Editing a minibinder against SoxZ

The target is the thiosulfate oxidation carrier complex protein SoxZ, from Campylobacterota.

Target sequence: MANMKIKASARNGIVKCKVMMKHDMLTYDQAKAKGTEANFITHITAKAGGKVVLDMSTSQFLSKNPLIKFDFSAEGLKAGDMLEMTWTDLSGKTVTESKEIKGL

Starting binder: QDDARPTTFTVDNPLPDRDISFDLRQRQLDARGELVPVDRRVRVRPGGLTTVRVVFRRDGVDIYLD

Structure prediction before any mutation:
């Protein structure tokens, strides 16, 4: 089972992206109620063409299985280039997955 | 005109009767290809999911809560 669902497509010089990251996003309050430890994504990075196109700090209040939508310029990208998504959570786990940007 | 490039995501305030606050810290390429920092404290009303839209424009950044 993939850790992320990534869609990225270019049209009219803009890459439009939707990324869902499978993660429980367990807050401090929720963890206390369950007798376990909080764990939530704290950082998300997107790269394309060797460049950072999104760099985002996140908090415990990002919803479970978060879905982010974002756009960036397709300038300098070519057919076959990938969107690379990386997240890190509070436990220190880091996940990276890539998807070909369609329509380049 | 400005070339708006929003980022959207959802936050969850599970409390029934109190706002939550969080620091939104983000960098994203703007229309000119420059990373634009956003560093804002965001207050979210109670009652579940709120969609946050961060809109990057040539002359600034707007944040909308829906």
């Amino acid at each position: 089972m993939a850790n992320m669902k990534i869609k990225a497509s270019a049209r009219n010089g803009i890459v439009k992206c939707k990324v869902m990251m499978k993660h429980d996003m367990l807050t401090y309050d929720q963890a206390k109620a369950k007798g376990t430890e909080a764990n939530f994504i704290t950082h998300i990075t997107a790269k394309a063409g060797g460049k950072v196109v999104l760099d985002m700090s996140t908090s415990q209040f990002l919803s479970k299985n978060p879905l982010i939508k974002f756009d960036f310029s397709a300038e300098g990208l070519k057919a076959g280039d990938m969107l690379e998504m990386t997240w890190t959570d509070l436990s220190g786990k880091t996940v990276t997955e890539s998807k070909e940007i369609k329509g380049l | 005109q400005d070339d708006a490039r929003p980022t959207t995501f959802t936050v969850d305030n599970p409390l029934p009767d109190r706002d939550i606050s969080f620091d939104l810290r983000q960098r994203q390429l703007d229309a000119r290809g420059e990373l634009v920092p956003v560093d804002r404290r965001v207050r979210v009303r109670p009652g579940g999911l709120t969609t946050v839209r961060v809109v990057f424009r040539r002359d600034g950044v707007d944040i909308y809560l829906d």

Every structure and effect here comes from a computer model, with nothing measured in a lab.

The first mutant of the binder, Asp12Tyr/Ser21Thr/Arg57Tyr, is predicted to bind far worse than the start. Asp12, in the binder's first strand, pairs its backbone with the target's Phe61 and rests against target Ser63. Binder Ser21 only grazes that phenylalanine, and Arg57 has no steady contact. The model cannot place the mutant confidently, so the cause is unclear.

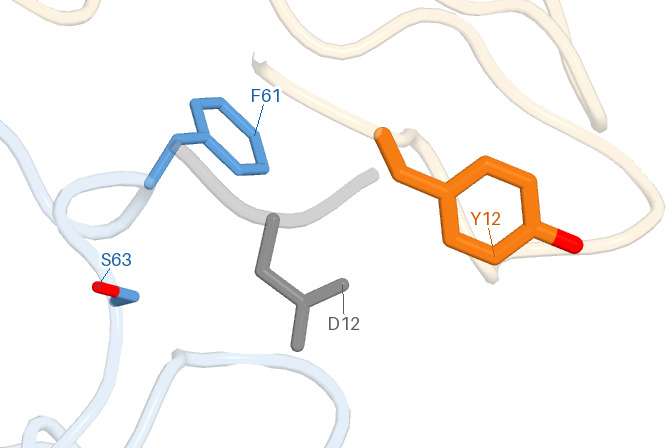
Asp12Tyr overlaid on the starting pose, with the old side chain gray, the new one orange, and target Phe61 and Ser63 blue. In every panel, a dashed line is a polar contact in that particular model; a bond that most other predictions lack is treated as absent in the text.

For Arg5Trp/Asp12Thr/Gln28Arg, the predicted effect is strongly negative. The binder's loop residue Arg5 lies against target Ile14 and Asp71, while its Gln28 touches target Leu54 and hydrogen-bonds to the Asp71 backbone. No reliable pose emerges, but removing a positive charge beside an aspartate and adding one beside a leucine could both hurt.

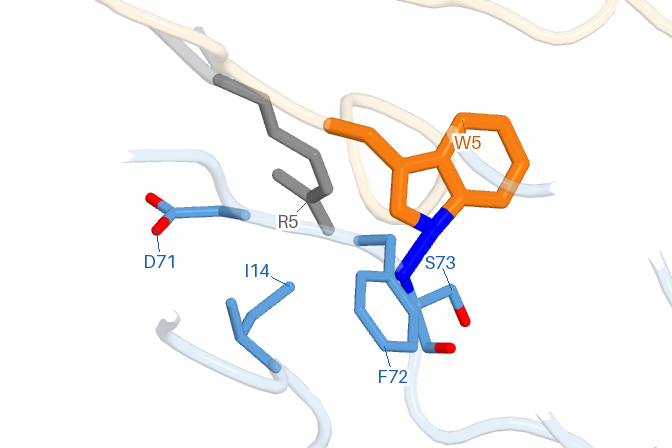
Arg5Trp beside target Ile14, Asp71, Phe72 and Ser73.

Asp12Tyr/Arg25Ser/Leu29Arg is much less likely to bind, by the model. In the binder's second strand, Arg25 pairs its backbone with target Ser57, and Leu29 covers target Val53. The mutant's placement is uncertain, though a charged arginine seems a poor substitute in that hydrophobic contact.

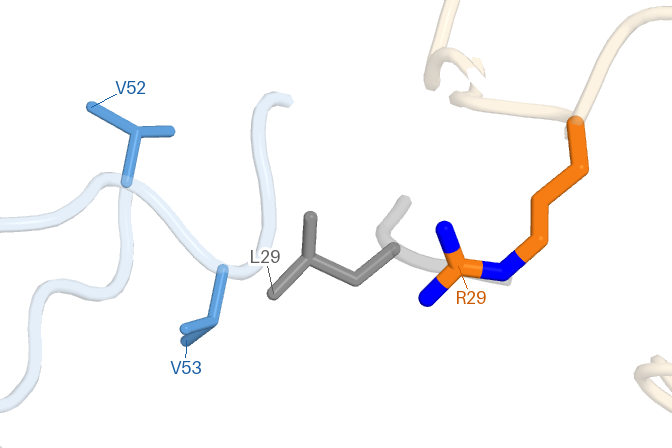
Leu29Arg on the starting pose, near target Val52 and Val53.

Arg5Lys/Ile20Leu/Phe22Trp is predicted to be deleterious. Lysine keeps the charge near target Asp71, while the other edits reshape the binder around target Phe61, which Ile20 contacts and Phe22 brushes. Even conservative swaps may spoil a fit, but there is no dependable pose to check.

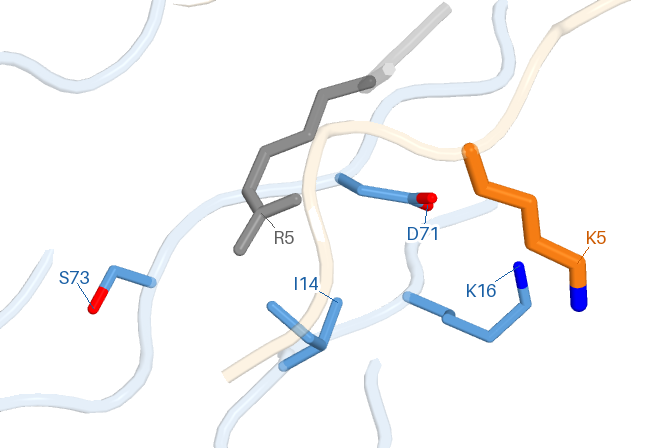
Arg5Lys on the starting pose, with target Ile14, Lys16, Asp71 and Ser73.

With Pro6Trp/Thr7Tyr/Ile20Val, predicted binding falls sharply. Binder Pro6 skims the target's strand from Lys69 to Asp71, and Thr7 sits against target Phe70. Two large rings might crowd this strand, and valine has less reach toward target Phe61, although the model settles on no clear arrangement.

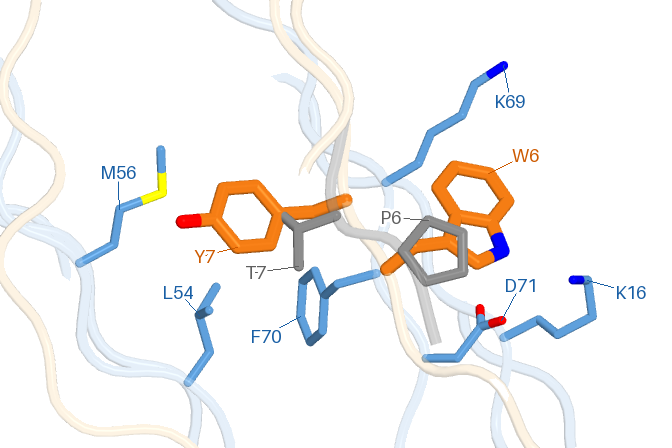
Pro6Trp/Thr7Tyr on the starting pose, near target Lys69, Phe70 and Asp71.

Gln26His/Arg27Tyr/Gln28Ile is predicted to bind worse. Both binder glutamines touch target Leu54, with Gln26 also reaching target Met56. Between them, Arg27 forms a salt bridge and a backbone hydrogen bond with target Asp55. Tyrosine cannot supply that charge pairing, but with the mutant's pose uncertain, no single edit can be blamed.

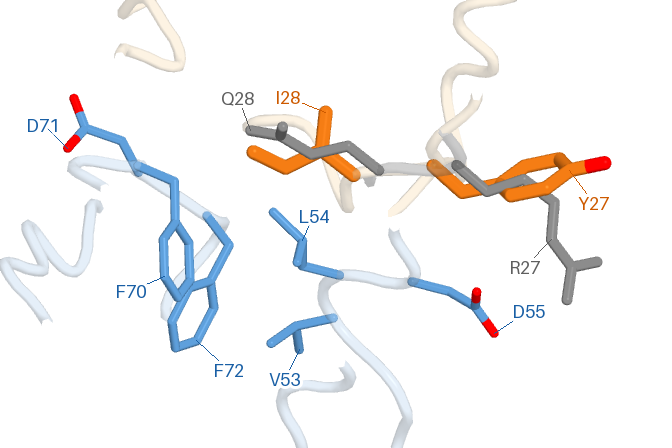
Arg27Tyr/Gln28Ile beside target Leu54, Asp55 and Phe70.

The model rates Phe9Met/Ser21Ile/Gln26Lys far less likely to bind. The binder's Phe9 ring lies against target Met56 and Leu62, and Gln26 shares that methionine. Losing the ring or putting a charge on this greasy surface could explain why no convincing complex appears.

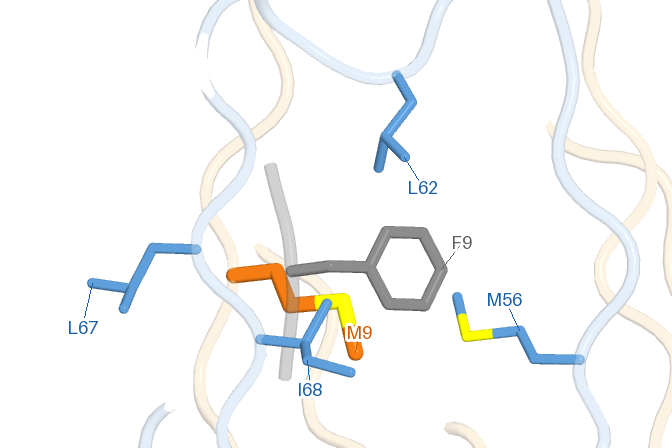
Phe9Met on the starting pose, among target Met56, Leu62, Leu67 and Ile68.

Phe9Tyr/Gln26Pro/Gln28Asn has a large negative predicted effect. Tyrosine brings a hydroxyl toward the target's hydrophobic Met56 and Leu62, proline tends to disrupt strands, and asparagine shortens the side chain that reaches the backbone of target Asp71. Lacking a trustworthy pose, all three remain suspects.

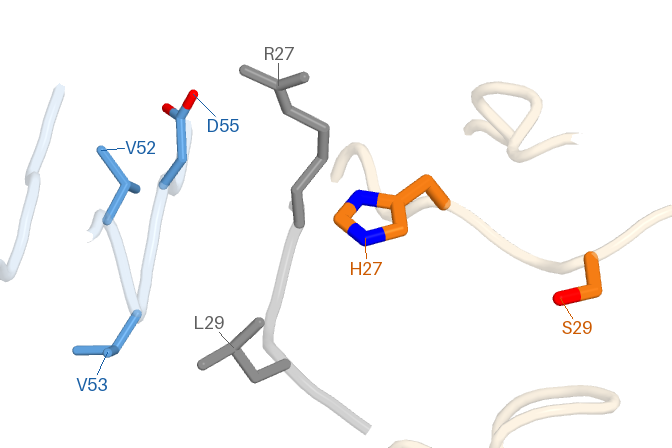
Phe9Tyr on the starting pose, with target Met56, Leu62, Leu67 and Ile68.

Thr7Glu/Arg27His/Leu29Ser is predicted to be highly deleterious. It puts an acid where the binder meets target Phe70, replaces the salt-bridge partner of target Asp55, and shrinks the side chain covering target Val53. Each plausibly costs something, though the new contacts cannot be read reliably.

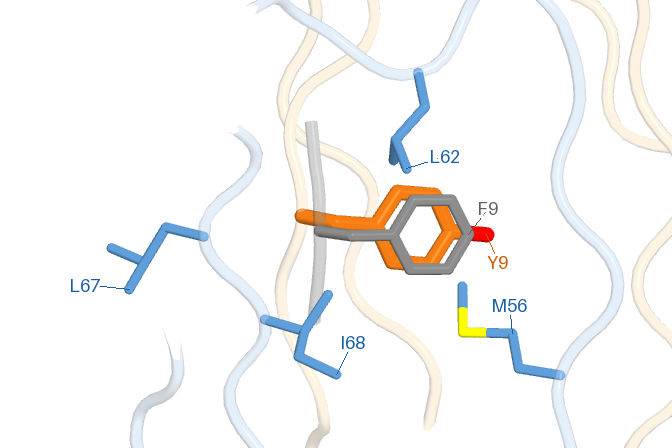
Arg27His/Leu29Ser on the starting pose, beside target Val52, Val53 and Asp55.

Arg25Pro/Arg27Glu/Leu49Asp is predicted to bind far worse, leaving the start as the running best. Proline has no amide hydrogen and may upset backbone pairing with target Ser57, while glutamate could repel target Asp55. Binder Leu49 makes only glancing contact with target Ser63. Again, the mutant's pose is unresolved.

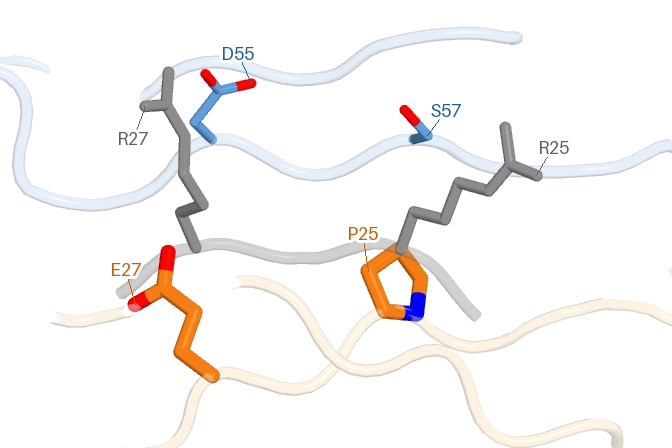
Arg25Pro/Arg27Glu on the starting pose, with target Asp55 and Ser57.

Pro6Ser/Asp12Glu/Ser21Thr is predicted to bind far better and becomes the running best. Where Pro6 hardly met the target, the backbone of Ser6 makes hydrogen bonds with target Asp71. Restoring an amide hydrogen probably lets the strand pairing extend, although the edit is not tested alone. Binder Glu12 keeps the backbone bond to target Phe61 but leaves target Ser63, and Thr21 stays marginal. Elsewhere, the binder's Arg5, Pro14 and Leu35 gain contacts with target Phe72, Phe61 and Val52, respectively.

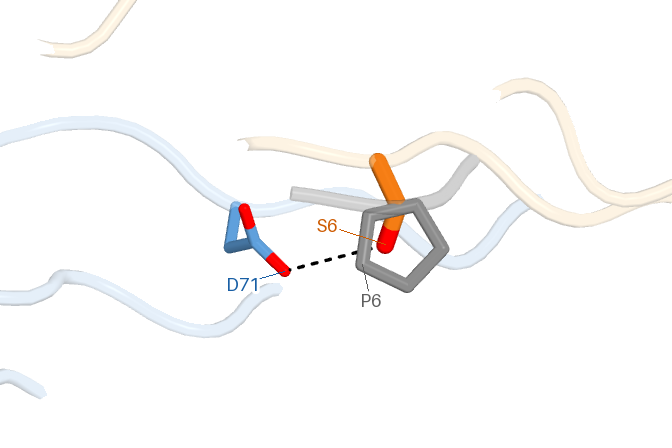
Pro6Ser next to target Asp71.

Built on that design, Ser6His/Pro14Trp/Gln26Arg is much less likely to bind, by the model. It enlarges the binder residues beside target Asp71 and Phe61 and adds a charge by target Leu54 and Met56. Crowding or a poorly accommodated arginine might be responsible, but no firm pose distinguishes them.

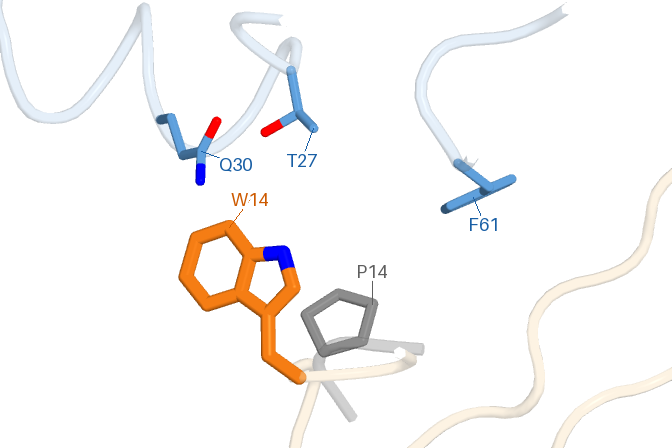
Pro14Trp on the earlier pose, near target Thr27, Gln30 and Phe61.

The predicted effect of Thr10Phe/Glu12Ile/Ile20Leu is strongly negative. Binder Phe10 keeps its backbone pairing with target Ser63 and reaches target Leu67, but loses threonine's additional hydrogen bond and close fit with that serine. Ile12 stays paired with target Phe61 and now touches the serine, while Leu20 nearly loses Phe61. The added hydrophobic contact apparently does not repay these losses.

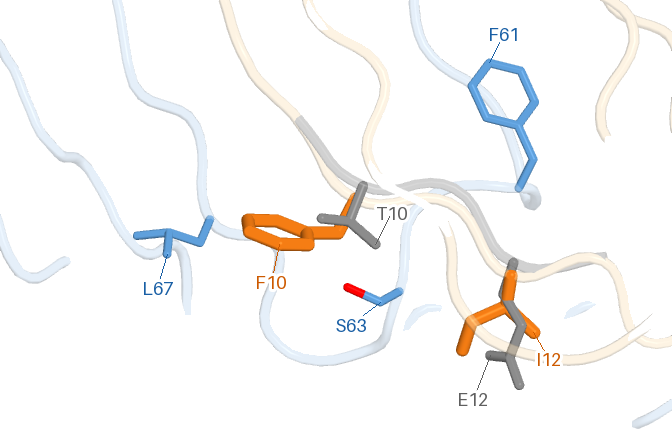
Thr10Phe/Glu12Ile beside target Phe61, Ser63 and Leu67.

Arg5Trp/Thr7Phe/Arg25Asn is predicted to be severely deleterious. Yet both new rings touch more of the target: Trp5 adds target Ser73, and Phe7 spreads from target Phe70 to Leu54, Met56 and Ile68. Binder Asn25 retains the backbone bond to target Ser57, though Arg27 no longer lies snugly against target Asp55. These contacts do not readily explain so large a drop.

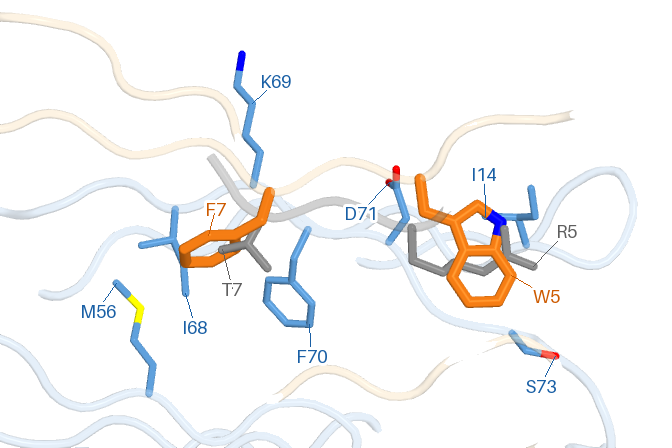
Arg5Trp/Thr7Phe among target Ile14, Met56, Ile68, Phe70, Asp71 and Ser73.

Phe9Val/Pro14Ala/Arg27Gln is predicted to bind much worse. Valine is small for the space the binder's Phe9 fills against target Met56, Leu62 and Ile68, alanine offers target Phe61 less surface, and glutamine has no charge for target Asp55. The losses may add up, though the model offers no reliable structure.

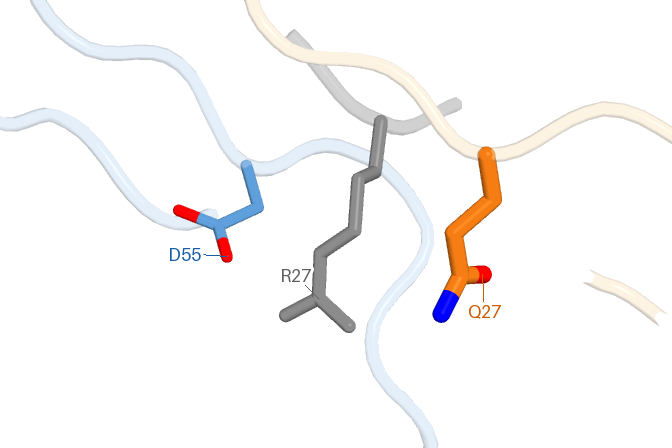
Arg27Gln on the earlier pose, with target Asp55.

Glu12Tyr/Gln26Leu/Gln28Leu is predicted to be beneficial, and all three edits join the running best. Binder Leu26 keeps the contacts with target Leu54 and Met56. Leu28 also stays on Leu54, trading the hydrogen bond to target Asp71 for contact with target Phe70. Leucines probably suit this hydrophobic patch better than polar glutamines. Binder Tyr12 keeps its backbone bond and regains target Ser63, while Arg25 settles against target Ser57 and Arg27 loses its salt bridge. Tyr12 and Thr21 are thus both tolerated, suggesting that the first mutant suffered from Arg57Tyr or from its different background.

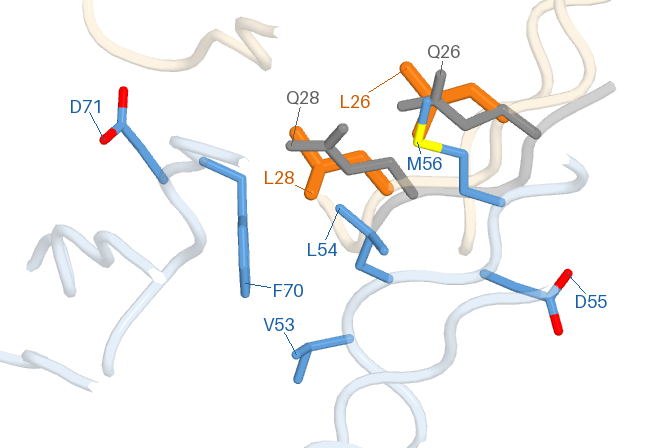
Gln26Leu/Gln28Leu beside target Leu54, Met56, Phe70 and Asp71.

For Asp23Glu/Leu26Val/Leu28Asp, the model makes binding far less likely. Binder Asp23 only brushes target Ser57, so suspicion falls on the two leucines. No secure pose results, but a shorter valine and a charged aspartate both seem ill suited to the target's Leu54, Met56 and Phe70.

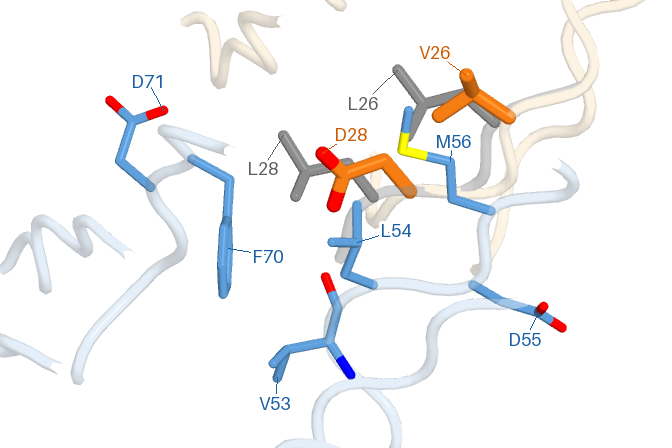
Leu26Val/Leu28Asp near target Leu54, Met56, Phe70 and Asp71.

Ser6Pro/Leu15Asn/Arg18Ala has a strongly negative predicted effect. The binder's loop residues Leu15 and Arg18 have no consistent target contact, whereas proline removes the amide hydrogen from the position bonded to target Asp71. That points toward Ser6Pro, although the pose is uncertain and the loop edits could affect the fold.

The best design overall, predicted to bind far better than the start, carries Pro6Ser/Asp12Tyr/Ser21Thr/Gln26Leu/Gln28Leu.

Final binder: QDDARSTTFTVYNPLPDRDITFDLRLRLLDARGELVPVDRRVRVRPGGLTTVRVVFRRDGVDIYLD

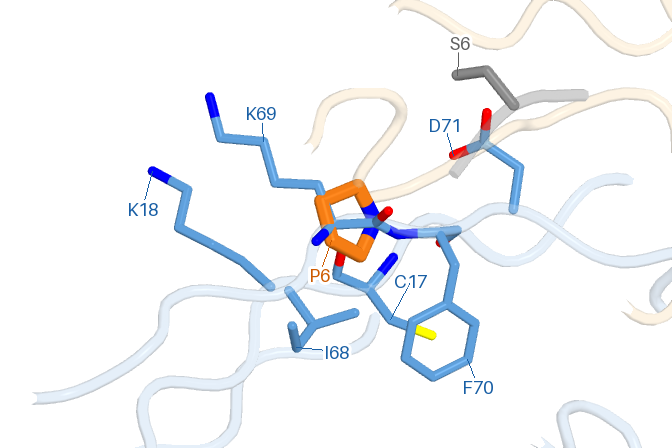
Ser6Pro on the earlier pose, near target Lys69, Phe70 and Asp71.



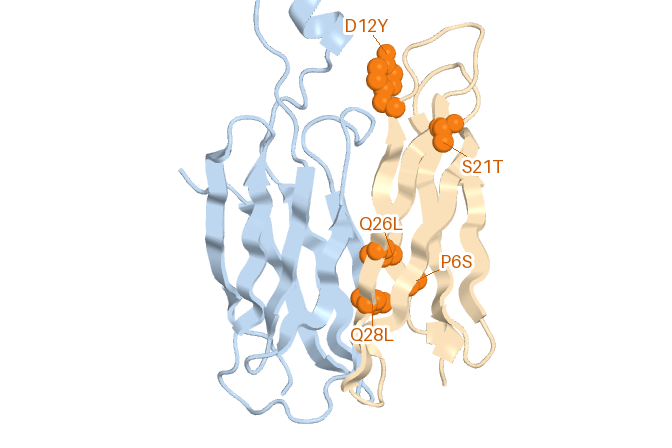
The final complex, with the target pale blue, the binder pale orange and side chains changed from the start as orange spheres.

Against SoxZ, the predictions favor a binder that pairs two strands with the target's backbone. Binder positions 6, 8, 10 and 12 bond to target Asp71, Lys69, Ser63 and Phe61, while positions 25, 27 and 29 bond to target Ser57, Asp55 and Val53. Serine at 6 and threonine at 10 suit this pairing, and proline is best avoided along these stretches. Every mutant replacing binder Arg27 fares worse in the model, although its salt bridge appears dispensable.

The favored binder side chains match the target's hydrophobic patches: Phe9 on Met56 and Leu62, leucines at 26 and 28 over Leu54, Met56 and Phe70, and Leu29 and Leu35 by Val53. The binder's Val11, Pro14, Ile20 and Phe22 surround target Phe61. Because the edits come in groups, individual preferences are inferences, but the predictions disfavor shrinking these side chains, putting charges at 26, 28 or 29, or adding large rings at 5, 7 or 10.